Scientist: The target is a DUF6894 domain-containing protein from Methylobacterium: MPRYFFHTRIGADTITDPTGTELRDADHAWDVARDTAQAAMQAETASRLLGAVLVVTDAEGEVVLEFPFAEAVTLAPDSDETVH

The starting nanobody, numbered sequentially along its chain, is: QLQLVESGGGLVQPGGSLRLSCEASGFTSIILVTYWYRQAPGKQRELVAFILIGGLPNYADSVKGRFTISRDNAKNTVYLQMNSLRPEDTAIYYCVTTAFGRGGIVKYWGKGTPVTVSS

This is the structural model for those sequences.
Amino acid sequence: MPRYFFHTRIGADTITDPTGTELRDADHAWDVARDTAQAAMQAETASRLLGAVLVVTDAEGEVVLEFPFAEAVTLAPDSDETVH
Amino acid sequence: QLQLVESGGGLVQPGGSLRLSCEASGFTSIILVTYWYRQAPGKQRELVAFILIGGLPNYADSVKGRFTISRDNAKNTVYLQMNSLRPEDTAIYYCVTTAFGRGGIVKYWGKGTPVTVSS
Repeated sequence: MPRYFFHTRIGADTITDPTGTELRDADHAWDVARDTAQAAMQAETASRLLGAVLVVTDAEGEVVLEFPFAEAVTLAPDSDETVH
Repeated sequence: QLQLVESGGGLVQPGGSLRLSCEASGFTSIILVTYWYRQAPGKQRELVAFILIGGLPNYADSVKGRFTISRDNAKNTVYLQMNSLRPEDTAIYYCVTTAFGRGGIVKYWGKGTPVTVSS
């Protein structure tokens, strides 16, 4: 399985993933990035991540996707339904 | 099913150190985020730190600079290194993990490991 690396860019700094995770393909990597961001943004200290971005690379260092943490807060499929 | 086992708690003098472990066992889940929470008697539970799948750590202000969270993917274990411990760090520490389960994201809670900091 391909290995993907989930780095985090915060301002001028980047926290690099030294190990990576074996995933099925790039679509799976997108699901992992989205779900990671969603989980992190539910935590009490999540406001510190509003300006941060998950940057996912393959084993060759090529960027596969970028997922801003703020999009995890604003993803709203539920908003097409009446909230009660 | 994913099971979480905390260990490493105990009694320690002020200024001392402890290393907590949260070992995830079981199956095919991909661990997305691991959190450490703590709760002292009569107080609200508070988030201490968390670490993302990629290793990004985040800390509460009260522990920043004293605690370090880290992840060992080969062992499916997250550590909380607690240095310069103070009596106010006394609490039950819980590890919480968000992971892929069958059909979506599932949150798993450990049973907690007690930490007492006392002269």

Colleague: All structures and effects on binding here are a model's predictions, not measurements.

Scientist: The first design puts leucine in place of Ile30 in the binder's CDR1 and arginine in place of Gly54 in CDR2. Is that expected to increase affinity?

Colleague: No, a decrease is expected, so the starting nanobody remains the current lead. Ile30 rests against target Leu23, while Gly54 grazes target Phe6, Thr16, Asp17 and Pro18. The variant has no reliable bound structure. Arginine may crowd the site, but either mutation could be responsible.

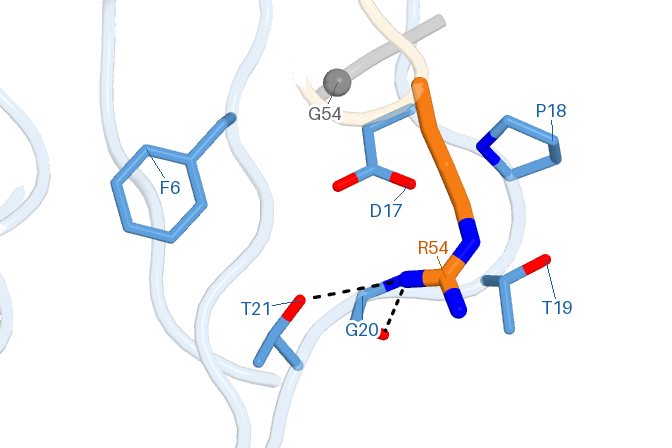
Arginine in place of Gly54 near target Phe6, Asp17 and Pro18, with the old residue gray, the new one orange and the target's residues blue. These views use one predicted model apiece and draw its polar contacts as dashes; the text follows the consensus of the predictions, so the two can differ.

Scientist: Would aspartate in place of Tyr59, in CDR2, leave binding unaffected?

Colleague: No, predicted binding drops. Tyr59 hydrogen-bonds to target Arg48 through its backbone, which aspartate could also do in principle. With the variant's placement uncertain, the contacts don't explain the loss.

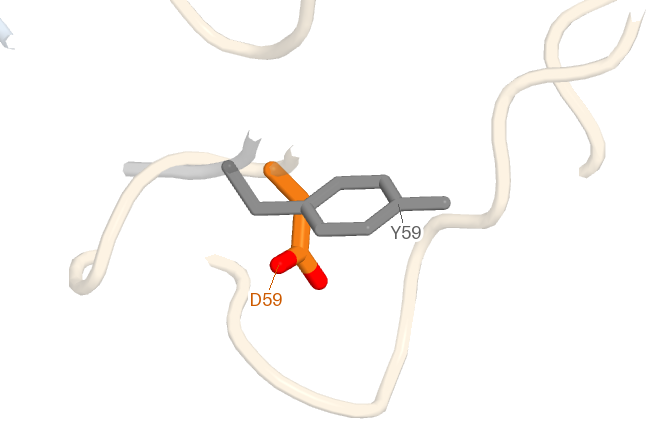
Aspartate in place of Tyr59, laid onto the current lead's pose.

Scientist: Is the design with phenylalanine in place of Ile53 and asparagine in place of Leu56, both in CDR2, a stronger binder?

Colleague: No, it is predicted to be weaker. Ile53 nestles against target Phe6, Thr21 and Thr36, and Leu56 against target Thr8, Ile10 and Ile15. The new contacts are unclear. A bulky ring and a polar amide could each disturb this packing.

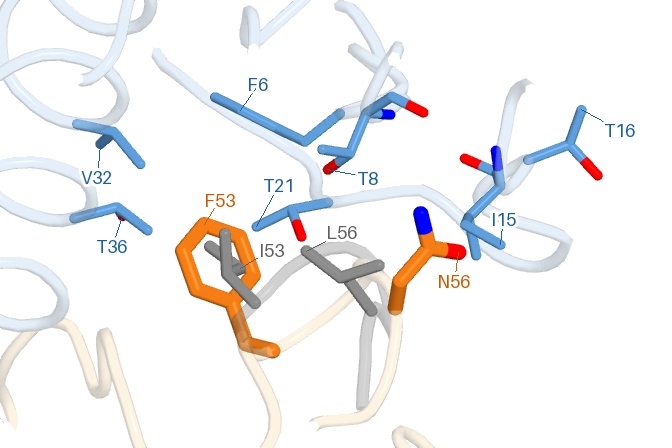
Phenylalanine in place of Ile53 and asparagine in place of Leu56, overlaid on the current lead's pose near target Phe6, Thr8, Ile15 and Thr36.

Scientist: Should valine in place of Ile53 increase affinity?

Colleague: No, a decrease is expected, and no dependable complex emerges. Valine keeps isoleucine's branching but is one carbon smaller, so it may underfill the space between target Phe6, Thr21 and Thr36.

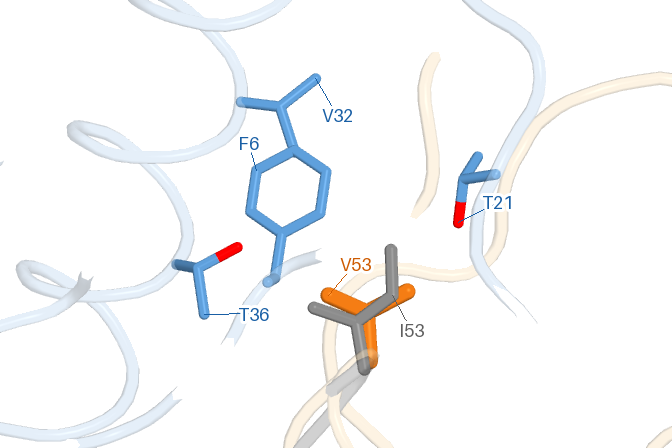
Valine in place of Ile53, with target Phe6, Thr21, Val32 and Thr36.

Scientist: Is it true that alanine in place of Gly55, in CDR2, would leave binding unaffected?

Colleague: No, modelled binding falls. Gly55 only brushes target Ile15, yet the alanine variant cannot be placed with confidence. Glycine allows backbone angles that other residues resist, and the loop may need them.

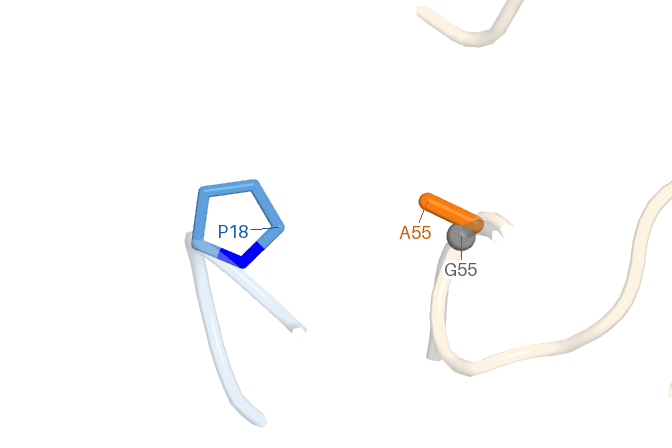
Alanine in place of Gly55, with target Pro18.

Scientist: Does lysine in place of Val33, in CDR1, make a stronger binder?

Colleague: No, a weaker one is predicted. Val33 meets the methyl group of target Ala39. Where lysine would sit is uncertain, but a long, charged side chain seems poorly suited to that small nonpolar contact.

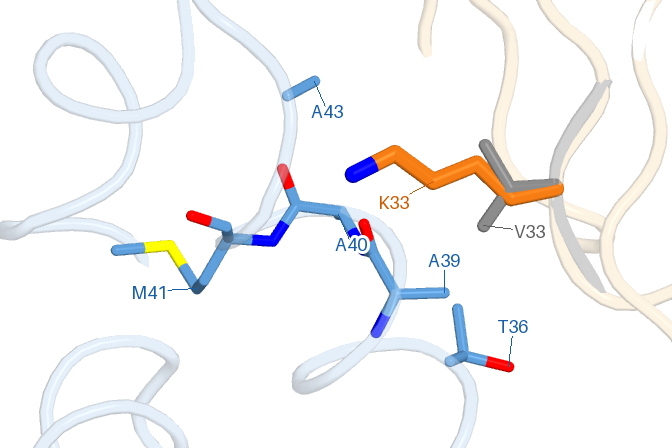
Lysine in place of Val33, overlaid on the current lead's pose near target Thr36, Ala39 and Ala40.

Scientist: Is threonine in place of Ile53 expected to raise affinity?

Colleague: No, it is expected to lower it, and the binding geometry becomes doubtful. Threonine is smaller and carries a hydroxyl, so it probably offers too little nonpolar surface to target Phe6 and its neighbours.

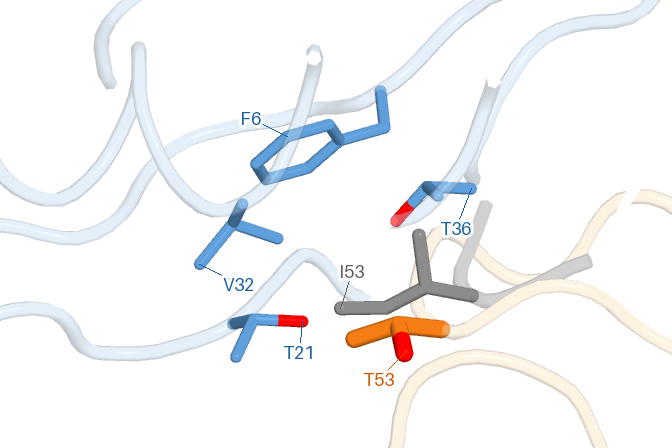
Threonine in place of Ile53, with target Phe6, Thr21, Val32 and Thr36.

Scientist: Would binding be unchanged with glutamate in place of Val33?

Colleague: No, it is predicted to drop, again without a trustworthy structure. Both charges now fare worse than valine, which suggests that burying a charge beside target Ala39 is costly whatever its sign.

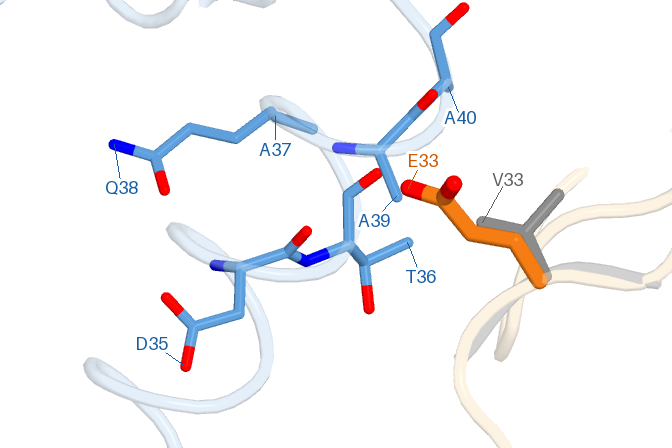
Glutamate in place of Val33, laid onto the current lead's pose near target Asp35, Thr36 and Ala39.

Scientist: Is the design with tyrosine in place of Gly54 a stronger binder?

Colleague: No, it is modelled as weaker. Glycine lies lightly against target Phe6 and the loop from Thr16 to Pro18, while tyrosine's contacts are unresolved. The ring may lack room, or the binder's loop may need glycine's flexibility.

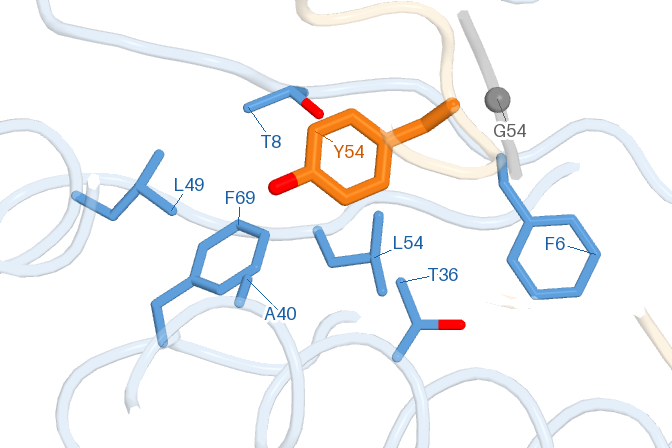
Tyrosine in place of Gly54, with target Phe6, Thr8, Thr36 and Phe69.

Scientist: Should phenylalanine in place of Ile30 increase affinity?

Colleague: No, a decrease is expected. Ile30 makes an aliphatic contact with target Leu23, and the variant has no convincing fit. Phenylalanine is hydrophobic too, so shape probably matters here.

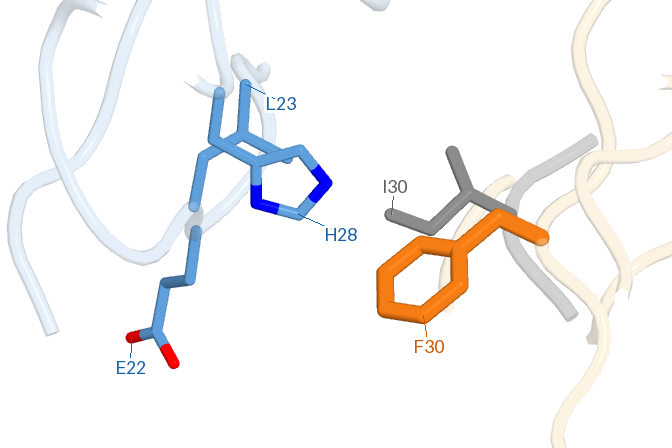
Phenylalanine in place of Ile30, overlaid on the current lead's pose near target Glu22, Leu23 and His28.

Scientist: Would isoleucine in place of Leu56 leave binding unaffected?

Colleague: No, computed binding drops, and the arrangement of the complex is uncertain. The two residues are isomers, but isoleucine branches closer to the backbone. That may strain the loop or spoil its fit against target Thr8, Ile10 and Ile15.

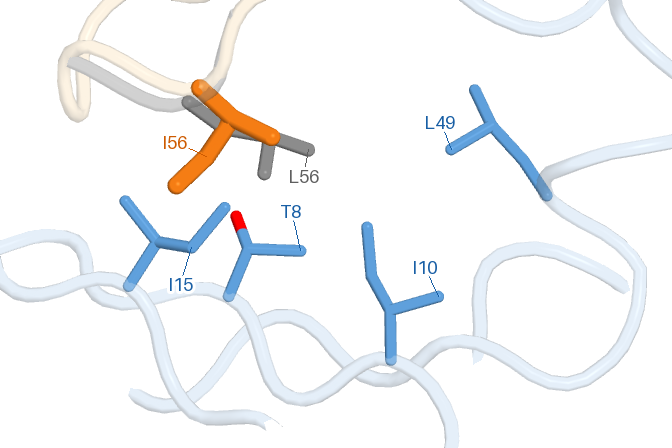
Isoleucine in place of Leu56, with target Thr8, Ile10, Ile15 and Leu49.

Scientist: Do arginine in place of Gly54 and leucine in place of Asn58, both in CDR2, give a stronger binder?

Colleague: No, the prediction is weaker binding, with no reliable placement. Asn58 hydrogen-bonds to target Thr45, which leucine's side chain cannot do, and arginine adds bulk where there is only glycine. Their effects cannot be separated.

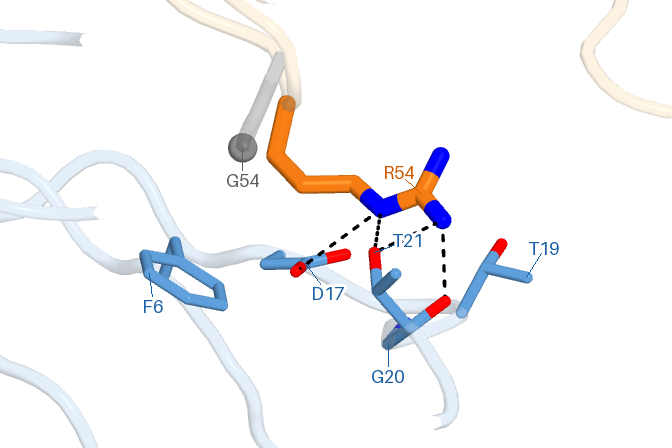
Arginine in place of Gly54, with target Phe6, Asp17, Thr19 and Thr21.

Scientist: Is tryptophan in place of Ile53 expected to increase affinity?

Colleague: No, a decrease is expected, and its contacts can't be trusted. Smaller, more polar and larger replacements all lose to isoleucine, suggesting a close match of shape with target Phe6, Thr21 and Thr36. The starting nanobody is still the current lead.

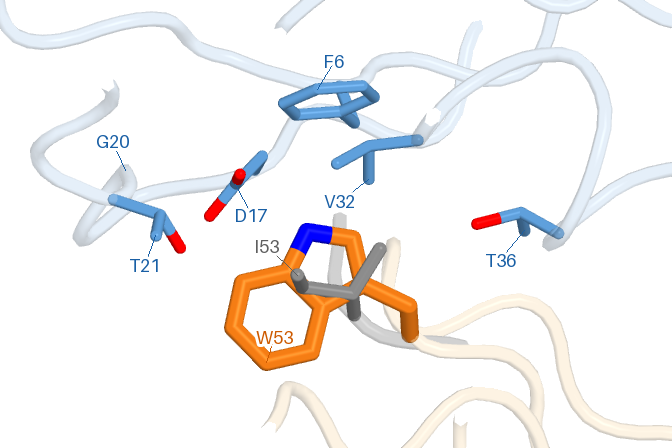
Tryptophan in place of Ile53, with target Phe6, Thr21, Val32 and Thr36.

Scientist: Is it true that arginine in place of Gly104, in CDR3, would leave binding unaffected?

Colleague: No, predicted binding rises sharply, and this becomes the current lead. Glycine has no lasting contact, whereas arginine hydrogen-bonds to Ser79 and forms a salt bridge with Glu81, near the target's C-terminus. Elsewhere, binder Leu56 gains packing with target Leu49, binder Val106 meets target Val83, and framework Asn73 hydrogen-bonds to target Thr19. The positive charge may suit that acidic tail, and replacing glycine may also steady CDR3.

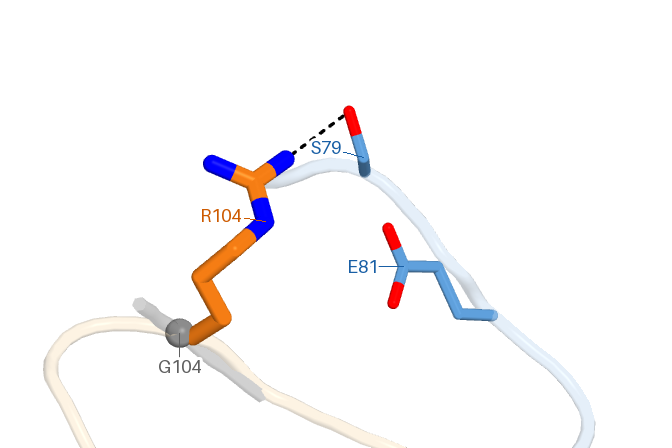
Arginine in place of Gly104, with target Ser79 and Glu81.

Scientist: Does adding threonine in place of Pro57, in CDR2, make a stronger binder?

Colleague: Yes, it is predicted to be far stronger, so the current lead now carries Thr57 and Arg104. Proline and threonine both make a backbone hydrogen bond to target Arg48, and binder Lys107 actually loses a salt bridge with target Asp80. The contacts don't explain the gain, though removing proline's ring may let the backbone settle more comfortably.

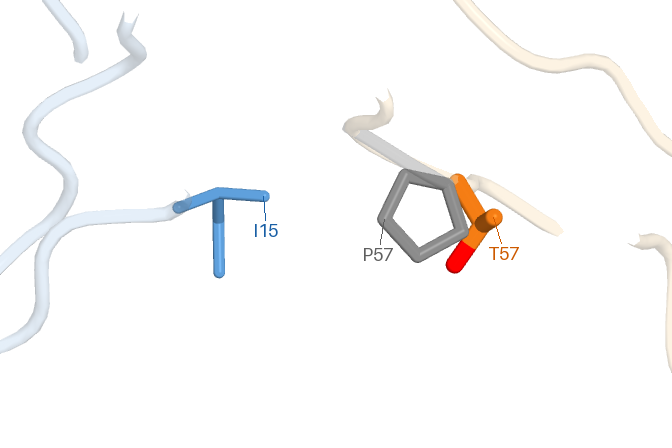
Threonine in place of Pro57, with target Ile15.

Scientist: Should tyrosine in place of Arg104 increase affinity?

Colleague: No, a decrease is expected, so arginine stays. In the current lead, Arg104 no longer holds a persistent target contact, and tyrosine makes none either. Longer-range attraction to the acidic target might favor arginine, but that is an inference.

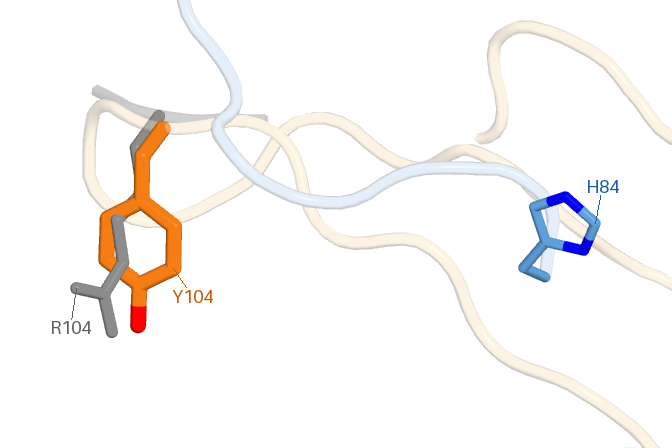
Tyrosine in place of Arg104, with target His84.

Scientist: Would isoleucine in place of Thr28 in CDR1, together with arginine in place of Phe100 in CDR3, leave binding unchanged?

Colleague: No, modelled binding rises, and both mutations join the current lead. Neither residue at binder position 28 engages the target consistently. Phe100 leans on target Asp31; arginine keeps that packing and adds salt bridges to Asp31 and Asp35 on the target's helix, although it comes near the like charge of target Arg34. Those bridges plausibly outweigh the repulsion, but no design separates the two mutations.

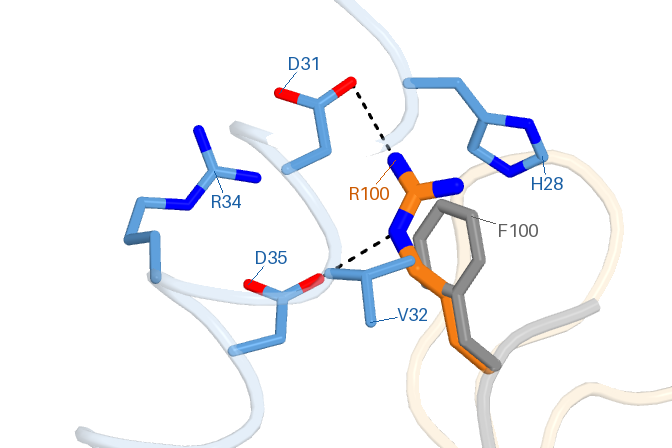
Arginine in place of Phe100, with target Asp31, Arg34 and Asp35.

Scientist: Is the design with phenylalanine in place of Leu56 a stronger binder?

Colleague: No, it is predicted to bind about as well, so leucine stays. Leu56 now touches target Thr8, Ile15 and Leu49. The ring keeps those contacts and also reaches target Ile10 and Arg48. This patch seems to accept a larger hydrophobic group without rewarding it.

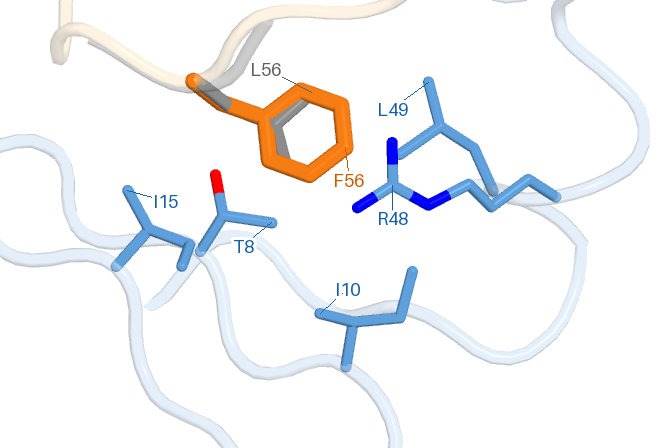
Phenylalanine in place of Leu56, with target Thr8, Ile10, Ile15, Arg48 and Leu49.

Scientist: Is phenylalanine in place of Leu56, combined with glutamate in place of Gly101 in CDR3, expected to increase affinity?

Colleague: No, essentially no change is expected, and neither mutation is kept. The ring retains leucine's partners and adds target Arg48. Neither glycine nor glutamate at 101 stays in contact with the target, which may be why the charge is tolerated.

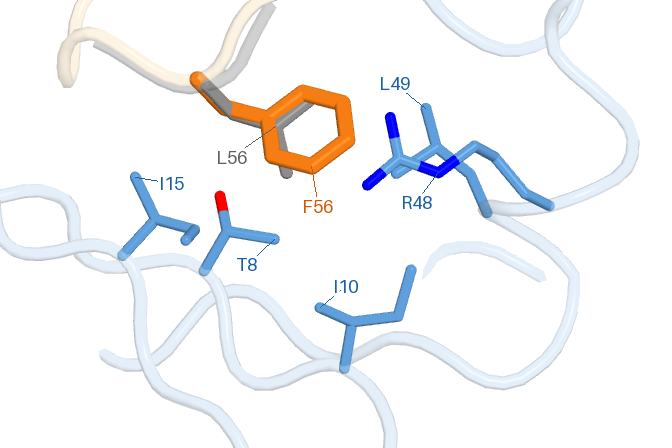
Phenylalanine in place of Leu56 in the double mutant, with target Thr8, Ile15, Arg48 and Leu49.

Scientist: Which design is best overall?

Colleague: The one carrying Ile28, Thr57, Arg100 and Arg104. It has a confidently modelled interface and is predicted to bind far better than the start. Its sequence is: QLQLVESGGGLVQPGGSLRLSCEASGFISIILVTYWYRQAPGKQRELVAFILIGGLTNYADSVKGRFTISRDNAKNTVYLQMNSLRPEDTAIYYCVTTARGRGRIVKYWGKGTPVTVSS

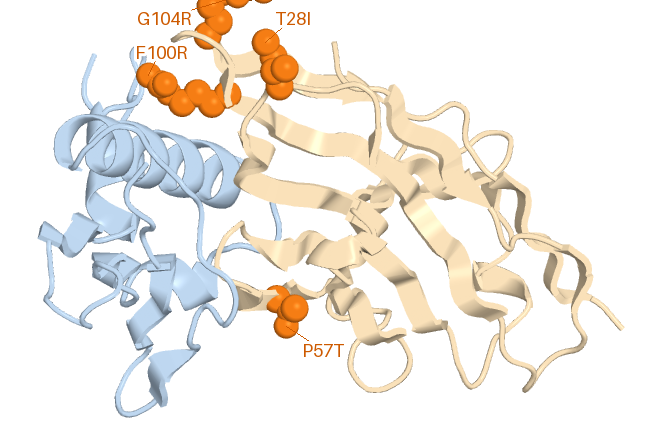
The whole final complex, with the target pale blue, the binder pale orange and the side chains that differ from the start as orange spheres.

Scientist: What does this target want from a binder?

Colleague: The predictions favor a hydrophobic CDR2 at the centre. Binder Ile53 fits target Phe6, Thr21 and Thr36, while leucine or phenylalanine at 56 covers target Thr8, Ile15 and Leu49. Binder Phe50 and Leu52 extend the packing over the target's helices, and Ile30 in CDR1 meets target Leu23.

Around that core, they favor hydrogen bonds from binder Tyr35, Asn58 and Asn73 to target Ala39, Thr45 and Thr19 respectively, and threonine over proline at 57. In CDR3 they favor arginine at 104 and, at least alongside Ile28, arginine at 100 facing target Asp31 and Asp35.

On the binder, they argue against a charge at 33, phenylalanine at 30, isoleucine at 56, aspartate at 59, and replacing Ile53 or the glycines at 54 and 55.